Interviewer: What surface does this nanobody cover on its target, an archaeal nucleotidyltransferase domain-containing protein?

Designer: A helical face with aromatic side chains, and neighbouring loops that mix acidic and hydrophobic residues. Structures and effects on binding alike are computed, not measured, and reflect how a structure prediction model judges the interface.

Interviewer: The target is: MQKLSIALLKKKLPRYPHLSELEIFVMRIKKEDPEFIMLYGSLARGNYTQFSDIDVLCVFNQEFKTPRERFLKAYRCSDGLVQTKTYSLTEFQKNIENGNSFLLKIIAEGFILLSKIPDKKIKKWIELGKINSHIAYFAPY

The starting nanobody, our first reference, is: QLQLVESGGGLVQAGGSMRLSCAASRNIELFRLGWHRQAPGKQRELVAKIGRKAPVYADSVKGRFTISRDNTKNTVYLQMNSLKVEDTAVYYCAARDTFLGDSYWGQGTQVTVSS

The two are predicted to dock like this:
């Protein structure tokens, strides 16, 4: 897991012209008291174009009544170029520990922009998730 | 289900202006909207896209084209100024539901720029 400031991202992604949109998003979403914010997708992998969206994972210590309310918690901080994927902290931990392939992939490739979760704790969740994904992989078809 | 209907295309002289409209069949507040074009013998390409704000333009149209949206009329616009012969194409309105991820396309409108 890598933690990067917006300033370091600008240096890492010199041909991407829209990082100011991410900067604005981060300033807004800080007011929502997030537990964890991560950049993933083509910008994190380095295979972006000038037309690429900014993909961001958002985690809140909050339960949500509906998937739509969960989506809007983060997306309302976006002017449309930042695309959000949102979890409650409980869902985030559970999905990692259960070996969710999407989350394991983006945590491996992504950059942490904000985190209140200790690295040690996330690493324990990932470790269990890798074990559980191997068990599911070797299960009969 | 979202239906998109383009209008405003036609024939225009180089250097002229034209405004395209795209009417949506329902509320577009949570949609990202855009215009694509396809010239004869070429692949469809992005012209412009817009979320709530933050328009993004292809380099070939920057400074000449303006995308805008009016959520109260469920409509997206493309103002095209300083038109060039190479802008000749079928222009397609596109929408993506930002929550569900589904994409929708209009049938297209022809824009022909004559020298």
């Amino acid at each position: 897991m890598q933690k990067l400031s917006i300033a370091l991202l600008k240096k890492k992604l010199p041909r991407y012209p829209h990082l100011s949109e991410l900067e604005i998003f981060v300033m807004r979403i800080k007011k929502e008291d997030p537990e964890f914010i991560m950049l993933y997708g083509s910008l994190a992998r380095g295979n972006y174009t000038q037309f690429s969206d900014i993909d961001v994972l958002c985690v809140f210590n909050q339960e949500f009544k509906t998937p739509r309310e969960r989506f809007l918690k983060a997306y309302r901080c976006s002017d449309g170029l930042v695309q959000t994927k949102t979890y409650s902290l409980t869902e985030f931990q559970k999905n990692i520990e259960n070996g969710n392939s999407f989350l394991l992939k983006i945590i491996a490739e992504g950059f942490i922009l904000l985190s209140k979760i200790p690295d040690k704790k996330i690493k324990k969740w990932i470790e269990l998730g890798k074990i559980n994904s191997h068990i599911a992989y070797f299960a009969p078809y | 289900q979202l239906q998109l209907v383009e209008s405003g295309g036609g024939l225009v002289q180089a250097g002229g202006s034209m405004r395209l409209s795209c009417a949506a069949s329902r509320n577009i507040e949570l949609f990202r909207l855009g215009w694509h074009r396809q010239a004869p013998g070429k692949q469809r390409e992005l012209v412009a896209k817009i979320g709530r704000k933050a328009p993004v333009y292809a380099d070939s149209v920057k400074g000449r084209f303006t995308i805008s949206r009016d959520n109260t009329k469920n409509t997206v616009y493309l103002q095209m100024n300083s038109l060039k012969v190479e802008d000749t194409a079928v222009y397609y309105c596109a929408a993506r539901d930002t929550f569900l991820g589904d994409s929708y396309w209009g049938q297209g409108t022809q824009v022909t720029v004559s020298s």

Numbering is sequential along each chain. What does the binder replacement T98N do?

Designer: In CDR3, T98 rests against target Y75. The variant ranks about level, so the reference stays. Asparagine keeps that contact and adds hydrogen bonds to target Y75 and Q83, without evident benefit.

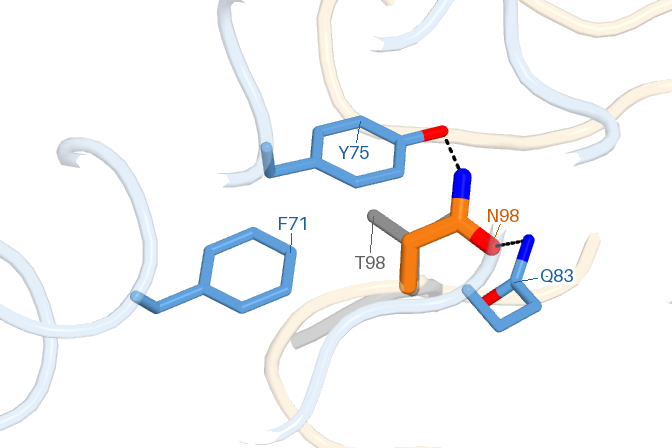
T98N near target F71, Y75 and Q83, with the old side chain gray, the new orange and target residues blue. Dashes in these pictures mark polar contacts in a single prediction; the text counts only contacts that most of the models share.

Interviewer: What about L30E with K53Y?

Designer: L30 in CDR1 touches target L72, while K53 in CDR2 lies against target D79, their backbones hydrogen-bonded. This ranks far lower. The model cannot place the binder confidently, leaving the cause open.

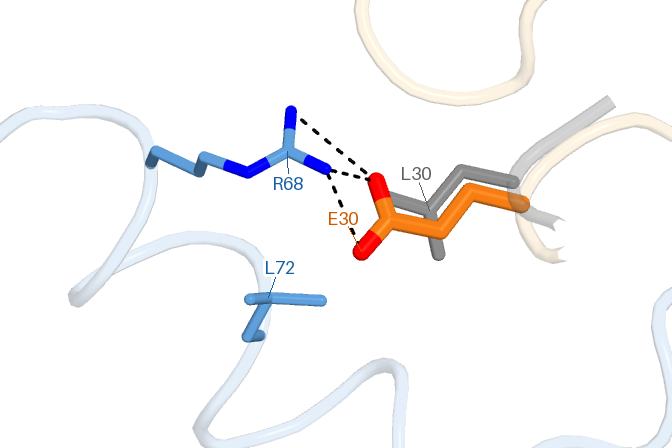
L30E near target R68 and L72.

Interviewer: And V56I with R96Y?

Designer: V56 in CDR2 contacts target H18, F51 and L81; R96 in CDR3 forms a salt bridge with target D53. The ranking hardly moves, and neither replacement is kept. Isoleucine holds the same partners. Tyrosine loses the bridge and grazes target Q83, which gains a possibly compensating hydrogen bond to binder T98's backbone.

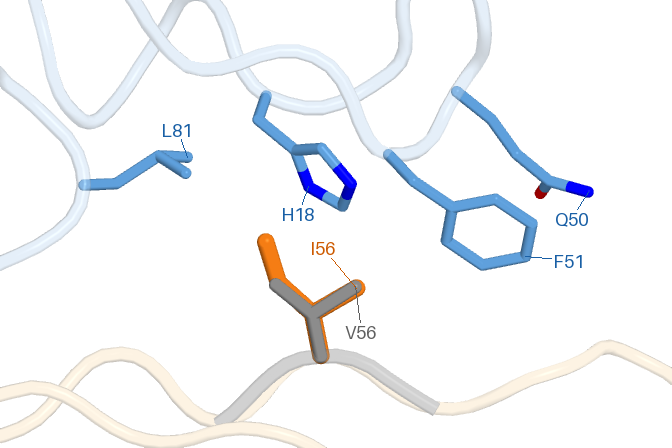
V56I near target H18, Q50, F51 and L81.

Interviewer: How does K53Y fare with F99I?

Designer: K53 meets target D79, and F99 in CDR3 covers target P67, R68 and F71. The variant comes out far behind in the prediction, with no reliable placement. Suspicion falls on the recurring K53Y, though it is not isolated.

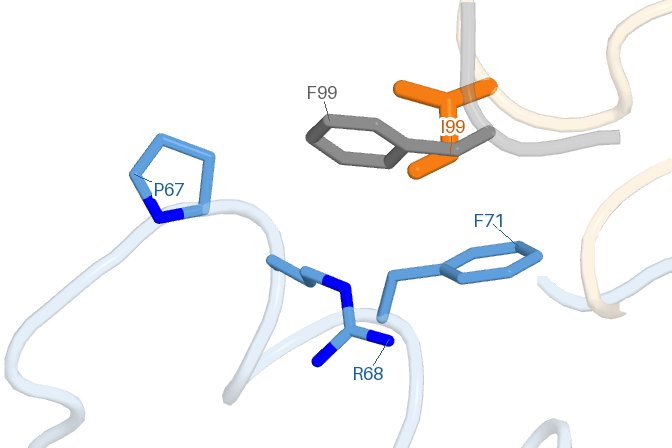
F99I near target P67, R68 and F71.

Interviewer: What happens with T98L and F99M?

Designer: The old pair touches target P67, R68, F71 and Y75. This ranks higher and becomes the reference. Methionine keeps phenylalanine's partners, and leucine reaches F71 as well as Y75. Binder E29 gains a salt bridge to target R68, while binder L30 and A54 meet target R68 and D79, respectively. The pair may fit the helix more closely.

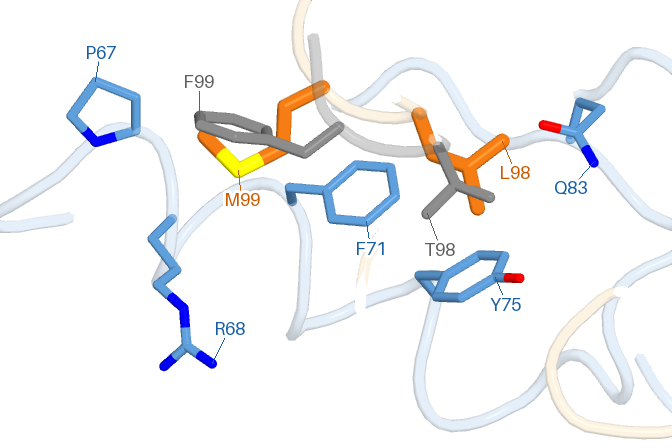
T98L and F99M near target P67, R68, F71, Y75 and Q83.

Interviewer: And R52Y with K53R?

Designer: Both old residues pair with target D79's backbone. R52 also touches target Y75 and hydrogen-bonds to the R76 and S78 backbones, though close to the target's positive R28. By the model, this variant is far less likely to bind. No dependable arrangement emerges; losing arginine's hydrogen bonds may contribute.

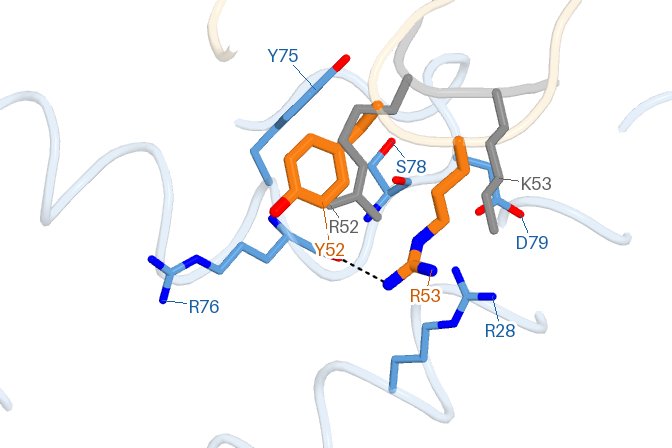
R52Y and K53R near target R28, Y75, R76, S78 and D79.

Interviewer: What of P55T with L98N?

Designer: P55 in CDR2 has no consistent target contact; L98 touches target F71 and Y75. The variant comes out ahead in the prediction, and both replacements enter the reference. Asparagine retains the packing and hydrogen-bonds to target Y75 and Q83. Threonine finds no steady partner, but binder A54 gains a backbone bond with target D79, perhaps through a loop adjustment. Binder E29 loses its bridge, and M99 loses target P67. Neither replacement earns sole credit.

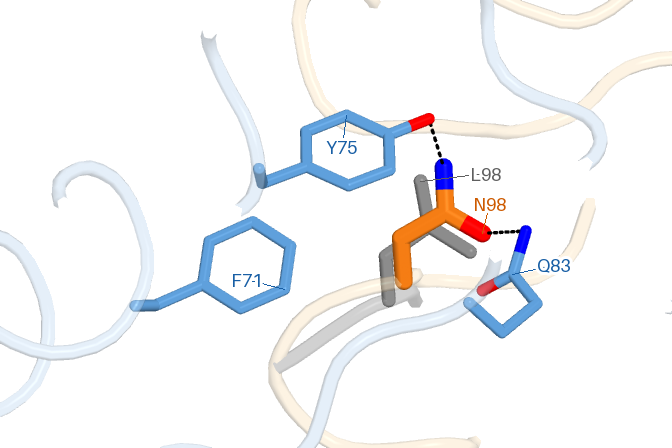
L98N near target F71, Y75 and Q83.

Interviewer: How about G51V with R52N?

Designer: In CDR2, G51 brushes target D79 and G80, while R52 engages target Y75, S78 and D79. This ranks far lower. Valine presses on G80, and asparagine keeps the S78 bond but loses Y75 and the D79 backbone pairing. Binder R96 also loses its salt bridge. Added bulk in glycine's place may displace the loop.

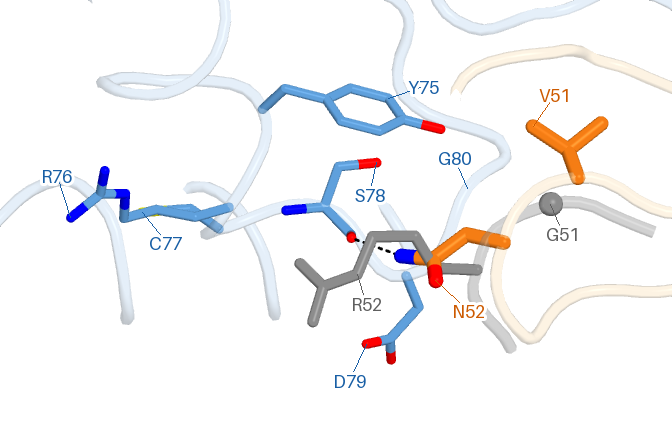
G51V and R52N beside the target stretch from Y75 to G80.

Interviewer: And L30F with A54D?

Designer: L30 now contacts target R68, F71 and L72; A54 sits against target D79. The variant falls far behind in the prediction. Phenylalanine adds target Y75 and aspartate adds target L81, which binder V56 loses. Aspartate also approaches target E21, so repulsion may outweigh the extra contacts.

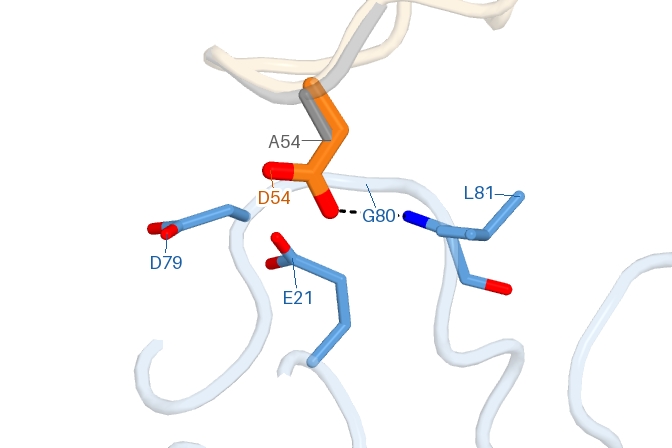
A54D near target E21, D79, G80 and L81.

Interviewer: What does R52N do alongside V56L?

Designer: R52 holds target Y75, S78 and D79, and V56 meets target H18, F51 and L81. This ranks lower. Asparagine preserves the backbone bonds but loses Y75, leucine loses L81, and binder L30 leaves target F71 and L72. The binder may sit less snugly against the helix.

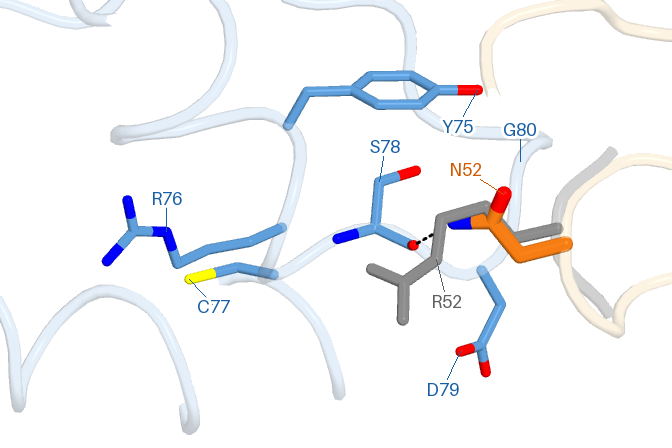
R52N beside target residues Y75 through G80.

Interviewer: And L30F paired with M99W?

Designer: Both old residues touch target R68 and F71, with L30 also reaching L72. The model finds binding far less likely. Phenylalanine again adds target Y75, while tryptophan trades F71 for target P67. Two large rings may crowd this shared surface.

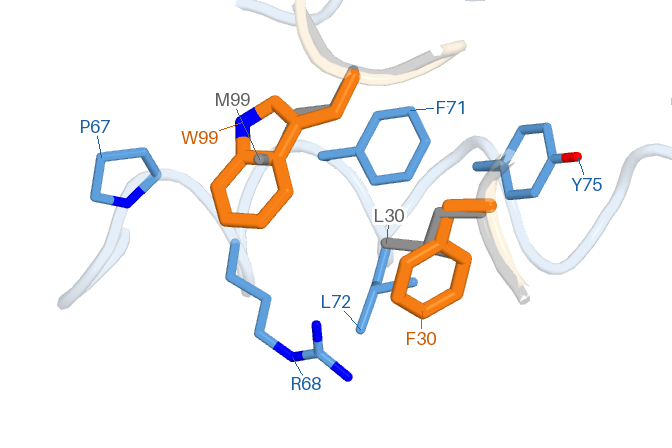
L30F and M99W near target P67, R68, F71, L72 and Y75.

Interviewer: What about R52G alone?

Designer: Arginine lies against target Y75 and D79 and bonds to the S78 and D79 backbones. The variant ranks lower. Glycine keeps only the D79 backbone pairing, and binder D59 loses its bond to target Q50. The arginine side chain apparently contributes.

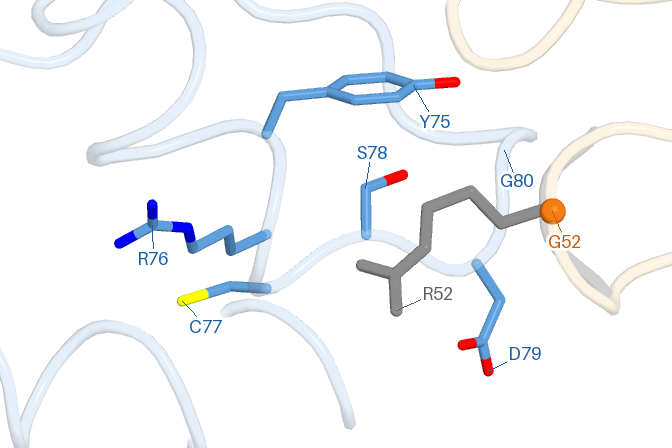
R52G alongside target Y75 to G80.

Interviewer: And N98F?

Designer: N98 touches target F71 and hydrogen-bonds to Y75 and Q83. This comes out behind in the prediction. Phenylalanine contacts the same residues without those bonds, and binder R96 loses its salt bridge. Packing by a large ring seems a poor substitute for the amide's interactions.

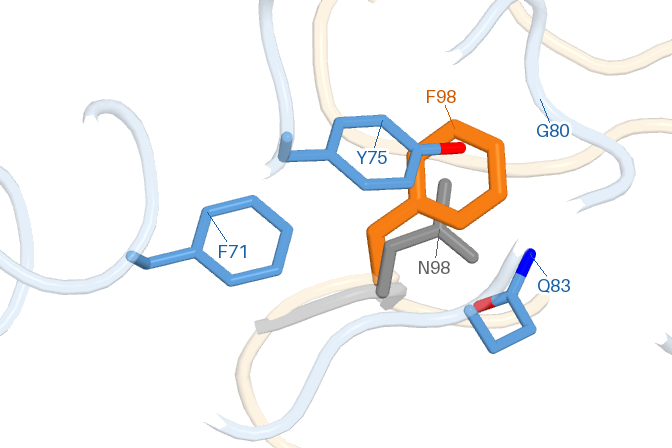
N98F near target F71, Y75, G80 and Q83.

Interviewer: How do L30V and K53Q fare?

Designer: L30 spans target R68, F71 and L72, and K53 lies along target D79. Together they rank far lower. Valine reaches only F71, and glutamine keeps only the backbone bond. Binder E29 regains its salt bridge while R96 loses its own. Reduced packing is a plausible cause.

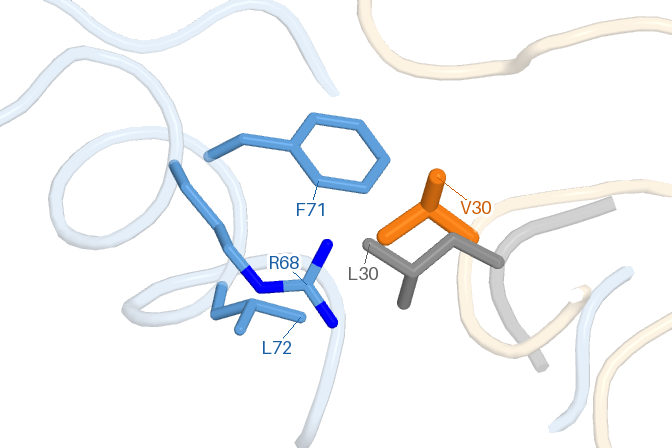
L30V near target R68, F71 and L72.

Interviewer: What about L30E with G51K?

Designer: L30 sits on the target helix, and G51 skims target D79 and G80. Predicted binding is far less likely, and the binder's position is uncertain. Charge on a hydrophobic patch or bulk in a tight space could be responsible.

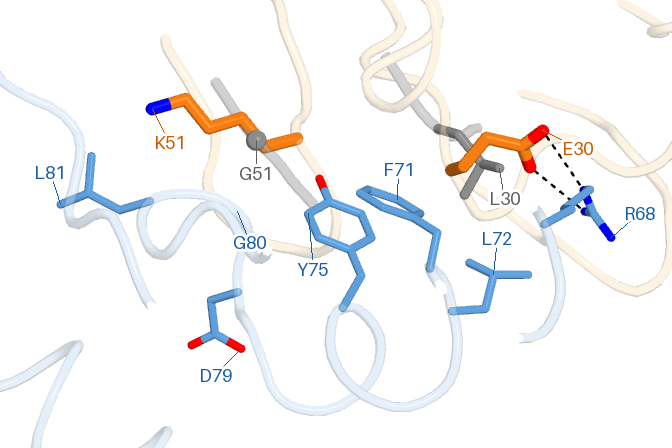
L30E and G51K near target R68, F71, L72, Y75, D79, G80 and L81.

Interviewer: And R52W?

Designer: R52's partners are target Y75, S78 and D79. This lands far behind in the prediction. Tryptophan lies against target R76 and D79 and keeps the backbone pairing, but loses Y75 and the S78 bond; binder L30 loses target F71. The rigid ring probably fits this loop poorly.

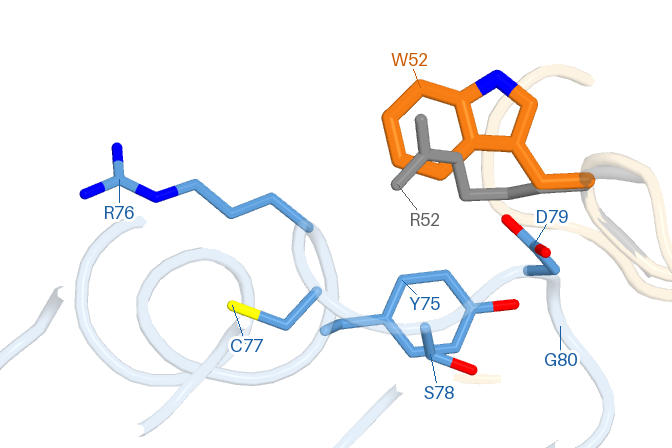
R52W beside the target segment Y75 to G80.

Interviewer: What does R32Q do?

Designer: R32 in CDR1 forms a salt bridge with target D53. The variant ranks higher and becomes the reference. Glutamine hydrogen-bonds to D53 and the target's G80 backbone. Binder R96 gains a bond to target Q83, while binder D59 loses target Q50. A shorter, neutral side chain may fit better where binder K49 already supplies positive charge.

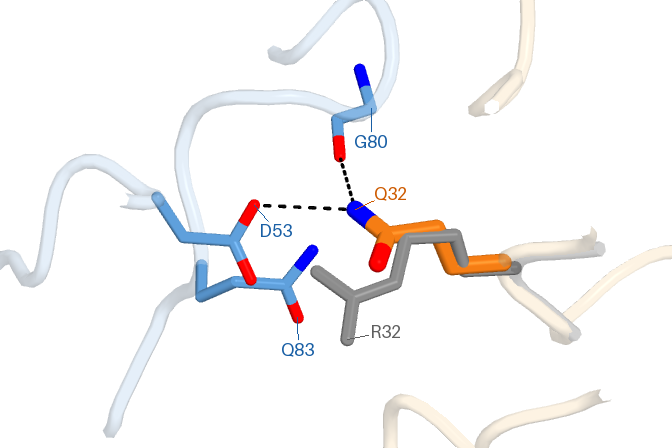
R32Q near target D53, G80 and Q83.

Interviewer: And L30I with V56L?

Designer: L30 now touches target F71, and V56 still meets target H18, F51 and L81. By the model, this is less likely to bind. Isoleucine keeps F71, but leucine again loses L81, which binder A54 picks up, and binder R96 loses its Q83 bond. Valine's branching near the backbone may suit this patch better.

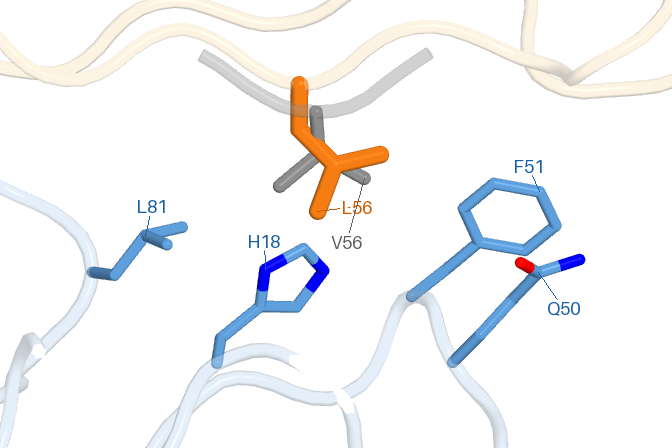
V56L near target H18, Q50, F51 and L81.

Interviewer: Which design is best overall?

Designer: The reference carrying R32Q, P55T, T98N and F99M. It ranks far higher than the start, with a confidently predicted interface.

Its sequence is: QLQLVESGGGLVQAGGSMRLSCAASRNIELFQLGWHRQAPGKQRELVAKIGRKATVYADSVKGRFTISRDNTKNTVYLQMNSLKVEDTAVYYCAARDNMLGDSYWGQGTQVTVSS

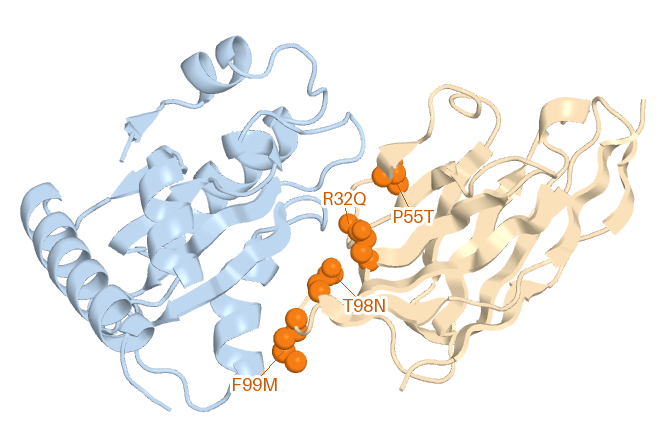
The final complex, with the target pale blue, the binder pale orange and side chains differing from the start as orange spheres.

Interviewer: What does this target want from a binder?

Designer: The predictions favor binder residues 52 to 54 pairing with target D79's backbone, with arginine at 52 and G51, K53 and A54 retained. Against the target helix, they favor moderately sized hydrophobic residues, L30 and M99, plus N98 bonding to target Y75 and Q83. That asparagine is neutral in the starting design and comes out ahead alongside T55 and M99. Binder Q32 and K49 suit target D53, while V56 fits target H18, F51 and L81.

They disfavor glycine or tryptophan at binder position 52 and phenylalanine at 98. Less certainly, because these replacements come in pairs, they argue against charge or aromatic bulk at 30, larger residues at 51, tyrosine at 53, an acid at 54, leucine at 56 and tryptophan at 99.